# A nanobody interface on a YbjN domain-containing protein

The binder covered a surface of a YbjN domain-containing protein from Pseudomonadota made of several strands, their adjoining loops and a helix. The nanobody's CDR3 loop ran along one strand, while CDR1, CDR2 and part of the framework met the helix. All structures and outcomes described here were predicted by a model, and none was measured.

Target sequence: MTAIDMIHSITPDQLTERLQAAGYRVNRTEQGGVVQLLSASQGIGFAVRFGNPATDAGAYLDYCFSCALRIQGELPAGLAEVWNASRRFARLSRQGEFLVLEMDAIVAAGVSPQHLQGQMELWDRLLQEFIAYLRDYSQVMAREQAAATPAPAETADSEA

Starting nanobody: QVQLQESGGGLVQAGGSLRVSCAASGRISDILFMAWFRQAPGKEREFLAAMSSDGTTSYGDSVRGRFTISRDYAKNSVDLQLDGLRPEDTAVYYCAALTSTLDDEFPGLTLYWGQGTQVTVSS

Predicted structure:
């Protein structure tokens, strides 16, 4: 009697309902017909964008969680490159004056509601990892430099 | 917006002490953490210490035991006490703050840097 409800496509309203059921506060915005969902996790704001359209009108096969970082001042070197080389599940990229953390979610071919819940939990963890990464980036950079290059006798070698 | 102003740098003899202070103003309730870094000429910025809004602290390995981060609630500042200073501690000391904006139009993060304060340790 147990049927597994598989989600093959998702509308913005359906994703809003699932996010709200998981405890997120959601604001929906539309500009020029483009929908975004705005939300926060533990005080950290993020957005959801929708991707490839499904055959059902208004539904999508995938969507993307994103958190944008503006840096007022000097941009630390190697921030995106080190994250992408050492972390899984989310990509960090430069988009204009922002660094943007993104995690894609795909529902094409079918996923369970538990899979969607797991993706939301993963996003929460990635946001916390990103905050810690930004706090400690010089130590992260030093560890990655040491792993890629033999330790030098002097400090001039550690500049990058 | 948040504004950061460092102060307390200067010239000090080896073995001496200094206290650098970072005053935050503006929308300070949005701050997730404040941190101290330093940068010597030709080197990358080095993490020294951080204090999260809940009071949790962390320290970089090179300064553990010599530097102490603290908060001054009366001044809304995060201070770094620099003890046992050595010539290799000579650098510009920078304050940073990470903020989160929950604005319905543009939720996200902003990293602010202060202008820096020079610390020079003579032998």
């Amino acid at each position: 009697m147990t049927a597994i409800d598989m989600i093959h496509s998702i509308t913005p309203d359906q994703l809003t309902e699932r996010l709200q059921a998981a405890g997120y506060r959601v604001n929906r915005t539309e500009q020029g017909g483009v929908v975004q969902l705005l939300s926060a996790s533990q005080g950290i704001g993020f957005a959801v964008r929708f991707g490839n359209p499904a055959t059902d009108a208004g539904a999508y096969l995938d969507y993307c969680f994103s958190c944008a970082l503006r840096i007022q001042g000097e941009l630390p070197a190697g921030l995106a490159e080190v994250w992408n080389a050492s972390r899984r599940f989310a990509r960090l990229s430069r988009q204009g004056e922002f660094l943007v953390l993104e995690m894609d979610a795909i529902v094409a071919a079918g996923v369970s509601p538990q899979h969607l819940q797991g993706q939301m939990e993963l996003w929460d963890r990635l946001l916390q990892e990103f905050i810690a990464y930004l706090r400690d980036y010089s130590q992260v950079m030093a560890r990655e430099q040491a792993a890629a290059t033999p330790a030098p006798a002097e400090t001039a070698d550690s500049e990058a | 917006q948040v504004q950061l102003q460092e102060s307390g740098g200067g010239l000090v003899q080896a073995g001496g002490s200094l206290r650098v202070s970072c005053a935050a103003s503006g929308r300070i309730s949005d701050i997730l953490f404040m941190a101290w870094f330093r940068q010597a000429p030709g080197k990358e910025r080095e993490f020294l210490a951080a204090m999260s809004s809940d009071g949790t602290t962390s320290y970089g390995d090179s300064v553990r035991g010599r530097f102490t981060i603290s908060r001054d609630y009366a001044k809304n500042s995060v201070d770094l006490q620099l003890d046992g200073l050595r010539p290799e501690d000579t650098a510009v000391y920078y304050c940073a703050a990470l903020t989160s904006t929950l604005d319905d139009e543009f939720p996200g993060l902003t990293l602010y840097w202060g202008q820096g304060t020079q610390v020079t340790v003579s032998s």

Numbering is sequential along each chain, with no antibody scheme applied. Every swap was in the nanobody, and each design was compared with its parent, the best design up to that point.

## CDR3 along the target's strand

The first design, with valine in place of Leu98 and tryptophan in place of Thr110, gave a large predicted loss. Leu98 had rested on the target's Ile131 and Leu134, and Thr110 on its Arg70 and Gln72. Afterwards no reliable binding pose emerged. The bulky tryptophan may have crowded the strand, although the swaps were not separated.

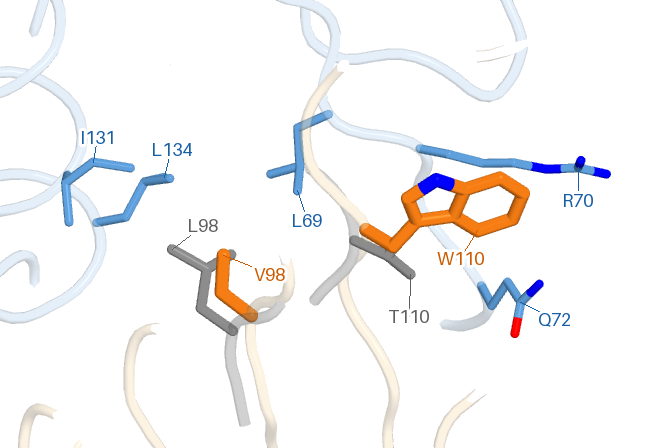
Trp110 and Val98 near target Arg70, Gln72, Ile131 and Leu134, with old side chains in gray, new ones in orange and target residues in blue. Here and below, any dashes link polar atoms that lie close in one sampled model; some don't hold up in repeat predictions, and the text doesn't count them.

With glutamine in place of Leu111, predicted affinity fell sharply. The leucine had formed backbone hydrogen bonds with target Arg70 and Gln72, but the variant could not be placed with confidence. Glutamine has the same backbone groups, so the nonpolar side chain probably helped seat this stretch.

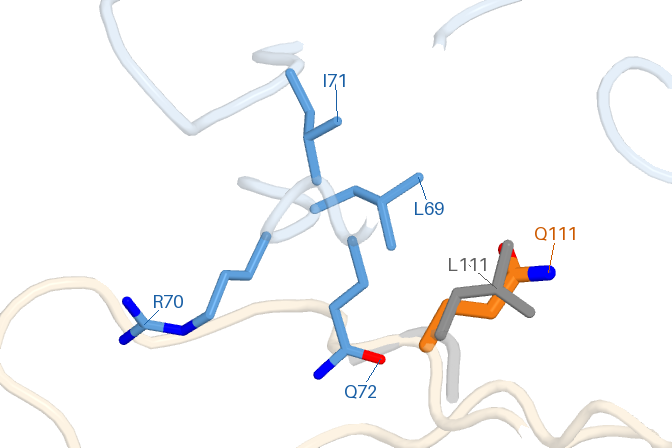
Glutamine in place of Leu111, beside target Leu69, Arg70, Ile71 and Gln72.

Aspartate in place of Ser100, together with glutamate in place of Thr110, brought a predicted loss. Glu110 added a salt bridge to target Arg70 and a hydrogen bond to Gln72. However, Asp100 only lay against target Gly43, whose backbone the serine had hydrogen-bonded, and the nanobody's Arg45 lost its salt bridge to target Glu74. The new bonds apparently did not offset the costs.

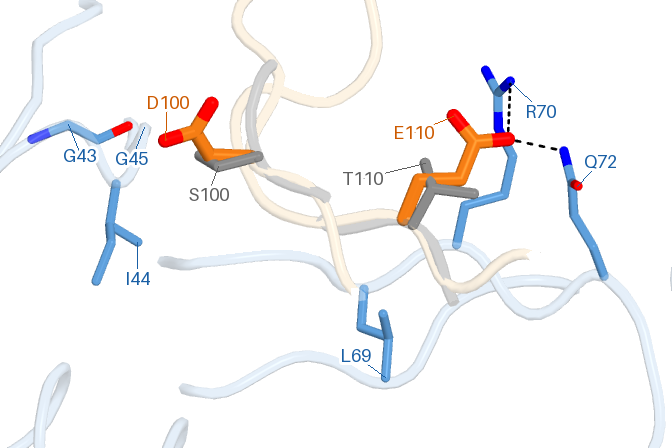
Glu110 and Asp100 with target Gly43, Arg70 and Gln72.

## CDR2 and the CDR3 strand

Predicted affinity held steady with glutamine in place of Ser52 and leucine in place of Tyr112. The longer Gln52 settled against target Arg135, which serine had only grazed, while Leu112 gave up most of the tyrosine's contact with target Gln72. These changes were either minor or cancelled out.

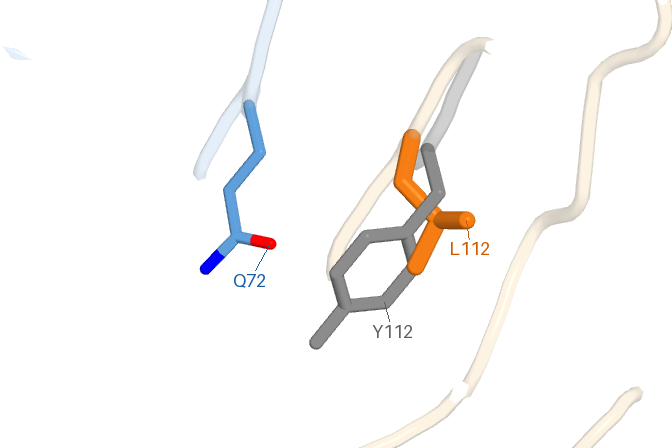
Leucine in place of Tyr112, near target Gln72.

A large predicted loss followed from isoleucine in place of Phe106 and histidine in place of Leu111. Phe106 had leaned on target Phe98 and Leu111 had paired with the strand, but no dependable pose remained. This fitted a need for a nonpolar residue at 111, though losing the ring at 106 may also have contributed.

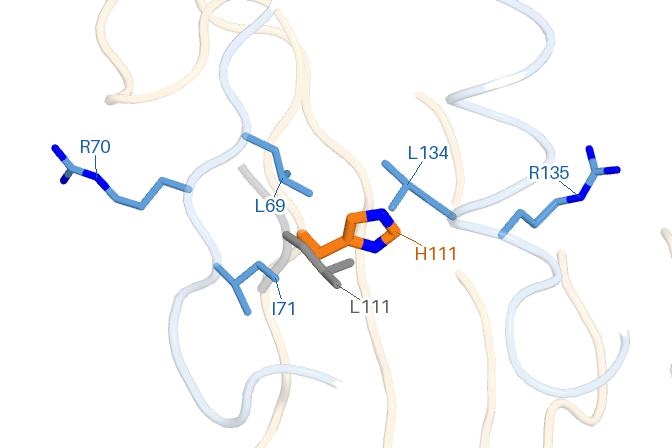
His111, laid onto the parent's pose, with target Leu69, Arg70 and Ile71.

Serine in place of Thr110 lowered predicted affinity. Threonine had sat against target Arg70 and Gln72, whereas serine just brushed Leu69 and Arg70, and some contacts with the helix also lapsed. Threonine's extra methyl group and its preference for extended backbones probably suited this position.

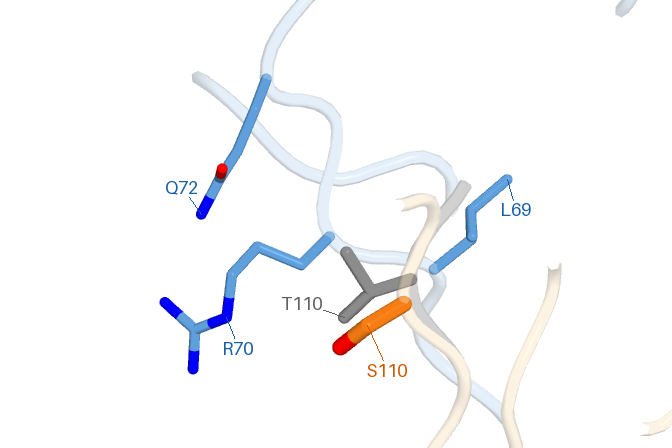
Serine in place of Thr110, beside target Leu69, Arg70 and Gln72.

Isoleucine in place of Tyr112 left predicted affinity essentially unchanged. The tyrosine's contact with target Gln72 disappeared, and polar contacts elsewhere were both gained and lost. The side chain at 112 therefore seemed to contribute little.

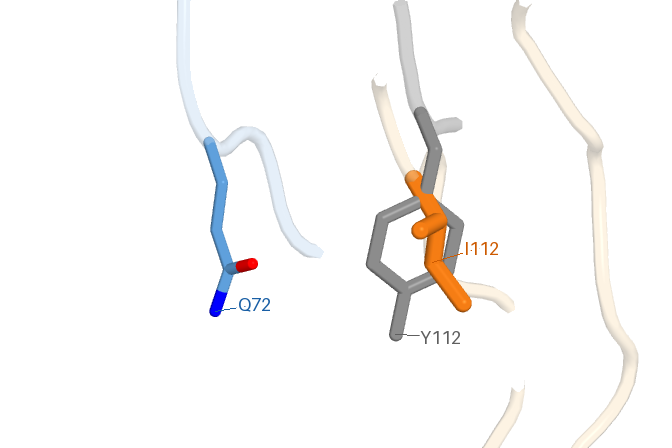
Isoleucine in place of Tyr112, with target Gln72.

## The middle of CDR3 and its surroundings

Isoleucine in place of Pro107 produced a predicted gain. Both residues lay on target Leu38 and Gly45, and the design lost the bonds from nanobody Arg45 to target Glu74 and from nanobody Asp104 to target Asn27. The contacts thus did not explain the result, though isoleucine may have filled the nonpolar patch better or relaxed the loop. This design became the parent.

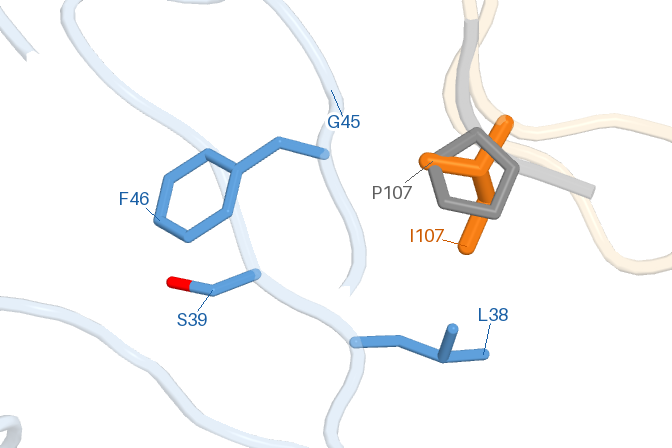
Isoleucine in place of Pro107, against target Leu38 and Gly45.

Predicted affinity dropped steeply with histidine in place of Ser52 and methionine in place of Phe106. His52 gained a hydrogen bond to target Arg135. Phe106, however, had covered target Ala68, Arg70 and Phe98, while methionine made only glancing contact with Arg70. A flexible chain was probably a poor substitute for the flat ring.

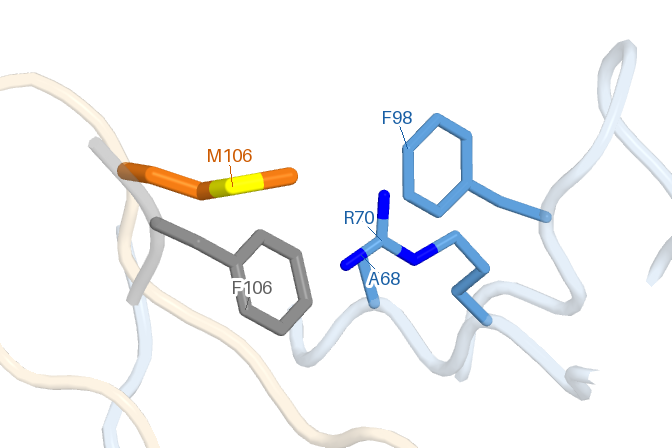
Methionine in place of Phe106, with target Ala68, Arg70 and Phe98.

Tyrosine in place of Phe106 and phenylalanine in place of Tyr112 made no appreciable difference to predicted affinity. Tyr106 stayed against target Arg70 and Phe98 and hydrogen-bonded to the backbone of Ala68 and Arg70. Phe112 rested on target Gln72, which the parent's tyrosine had hardly reached. Keeping a ring at 106 appeared sufficient, and neither swap was retained.

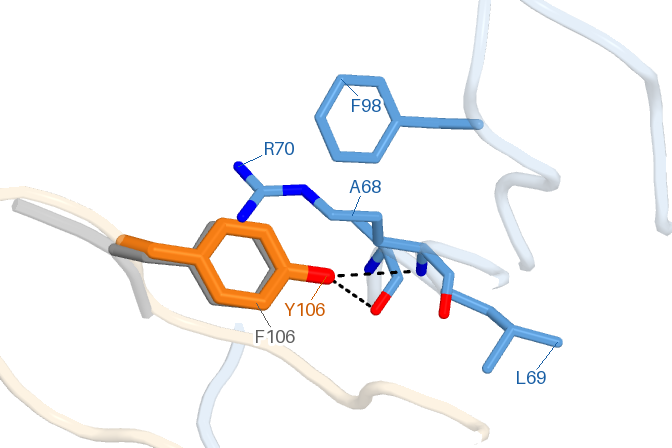
Tyrosine in place of Phe106, among target Ala68, Arg70 and Phe98.

With valine in place of Leu98 and phenylalanine in place of Leu102, predicted affinity rose. Val98 withdrew from target Ile131 and Leu134 and only skimmed Leu69. Phe102 extended the leucine's contact with target Ala40 to Gly43 and Gly45, where the absence of side chains plausibly let a ring lie flat. Both swaps were carried forward, with the credit unresolved. Valine's acceptance here also pointed to Trp110 as the likelier problem in the first design.

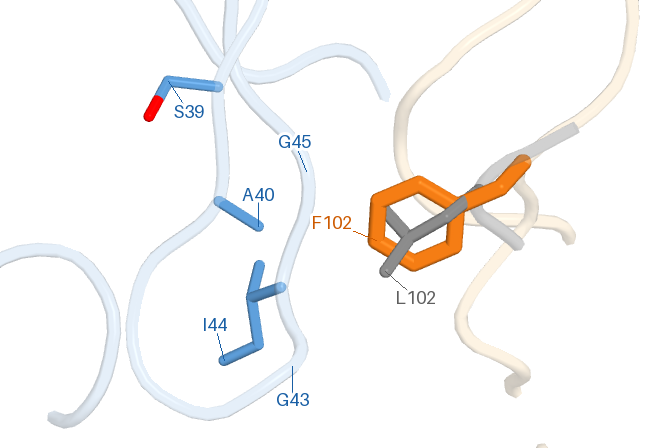
Phenylalanine in place of Leu102, over target Ala40, Gly43 and Gly45.

## Around the target's arginines and glycine loop

Isoleucine in place of Thr56 and glutamate in place of Asp103 yielded a predicted gain. Each old residue had scarcely reached a target arginine. Ile56 now packed against Arg135, and the longer Glu103 formed a salt bridge with Arg70. Either contact could have helped, and the parent took on both swaps.

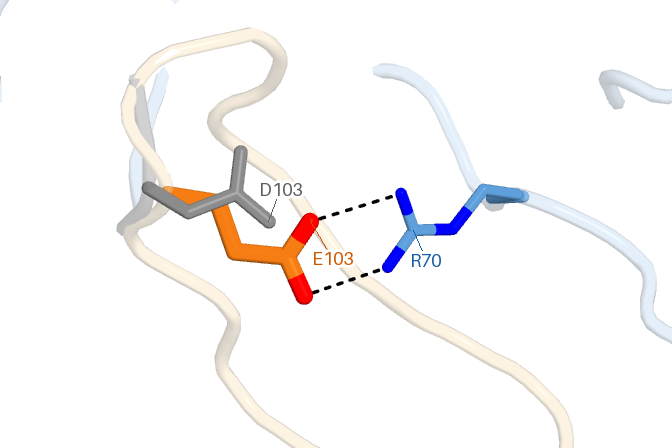
Glutamate in place of Asp103, with target Arg70.

Asparagine in place of Ser52 and phenylalanine in place of Tyr59 led to a predicted loss. Before and after, both positions were marginal, with 52 near target Arg135 and 59 near target Ser138. The nanobody's Ile56 lost its contact with Arg135, suggesting an indirect disturbance of CDR2.

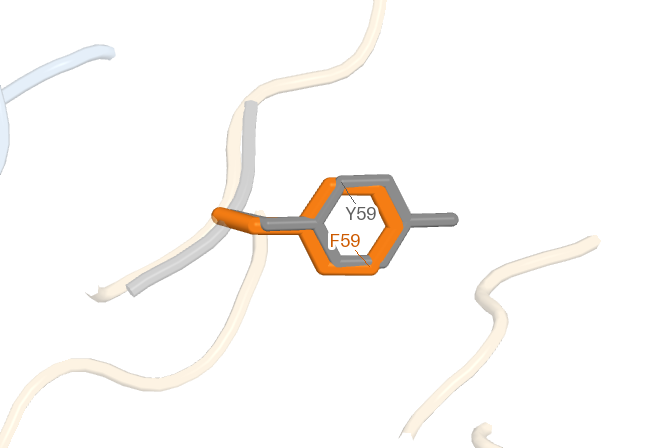
Phenylalanine in place of Tyr59, with no target residue close enough to be drawn.

Predicted affinity fell a long way with aspartate in place of both Ser52 and Phe106. Asp52 formed a salt bridge with target Arg135, but Asp106 abandoned the ring's packing on target Ala68, Arg70 and Phe98. The nanobody also lost the Glu103 salt bridge and the Ile56 contact. Removing the ring again seemed the likeliest cause.

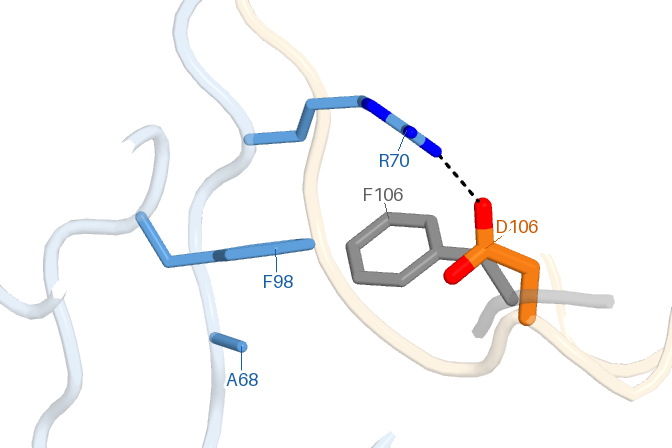
Aspartate in place of Phe106, with target Ala68, Arg70 and Phe98.

Methionine in place of Ser100 and isoleucine in place of Leu109 caused a large predicted loss. Ser100 had lightly touched target Gly43 and Ile44. Leu109 had nestled among target Ile44, Cys67, Leu69, Phe130 and Ile131, with its backbone bonded to Ala68 and Arg70. The variant had no trustworthy pose. Isoleucine's branching may have misfitted the pocket, or methionine may have crowded the loop.

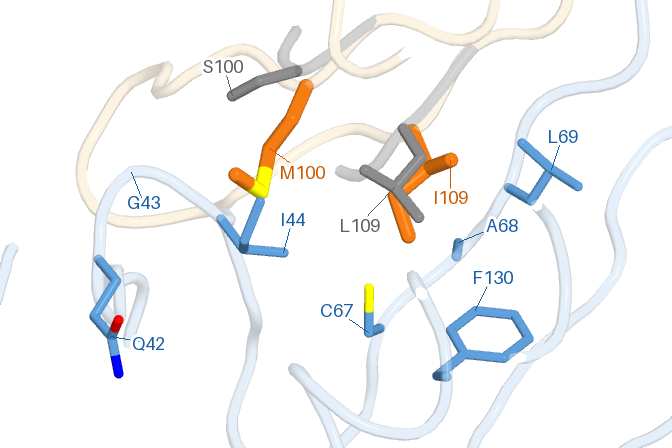
Ile109 and Met100, laid onto the parent's pose, with target Gly43, Ile44, Cys67, Leu69 and Phe130.

## The assembled interface

The best design overall carried Ile56, Val98, Phe102, Glu103 and Ile107. It showed a large predicted gain over the start and a confidently modelled interface.

Final nanobody: QVQLQESGGGLVQAGGSLRVSCAASGRISDILFMAWFRQAPGKEREFLAAMSSDGITSYGDSVRGRFTISRDYAKNSVDLQLDGLRPEDTAVYYCAAVTSTFEDEFIGLTLYWGQGTQVTVSS

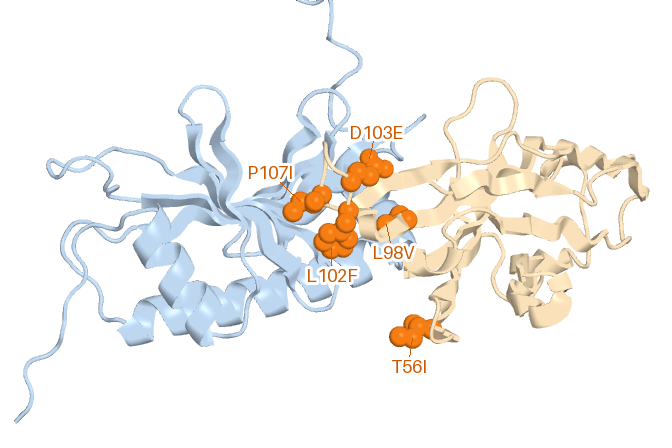
The final complex, with the target in pale blue, the binder in pale orange and side chains that differ from the start as orange spheres.

The predictions favored a CDR3 paired backbone to backbone with the target from Ala68 to Gln72. Along that stretch, the binder's preferred residues were leucine in the hydrophobic pocket at 109, threonine at 110, and leucine at 111 against target Leu69 and Ile71. They also favored an aromatic ring at binder position 106 and isoleucine at 107. Phe102 over the target's glycines, Glu103 at its Arg70 and Ile56 on its Arg135 accompanied predicted gains, though each arrived with another swap. Position 112 was tolerant.

The predictions argued against polar residues at 111, nonaromatic ones at 106 and departures from threonine at 110. Changes at 100 and 109 fared poorly, but only in pairs. New hydrogen bonds or salt bridges did not rescue designs that gave up central packing.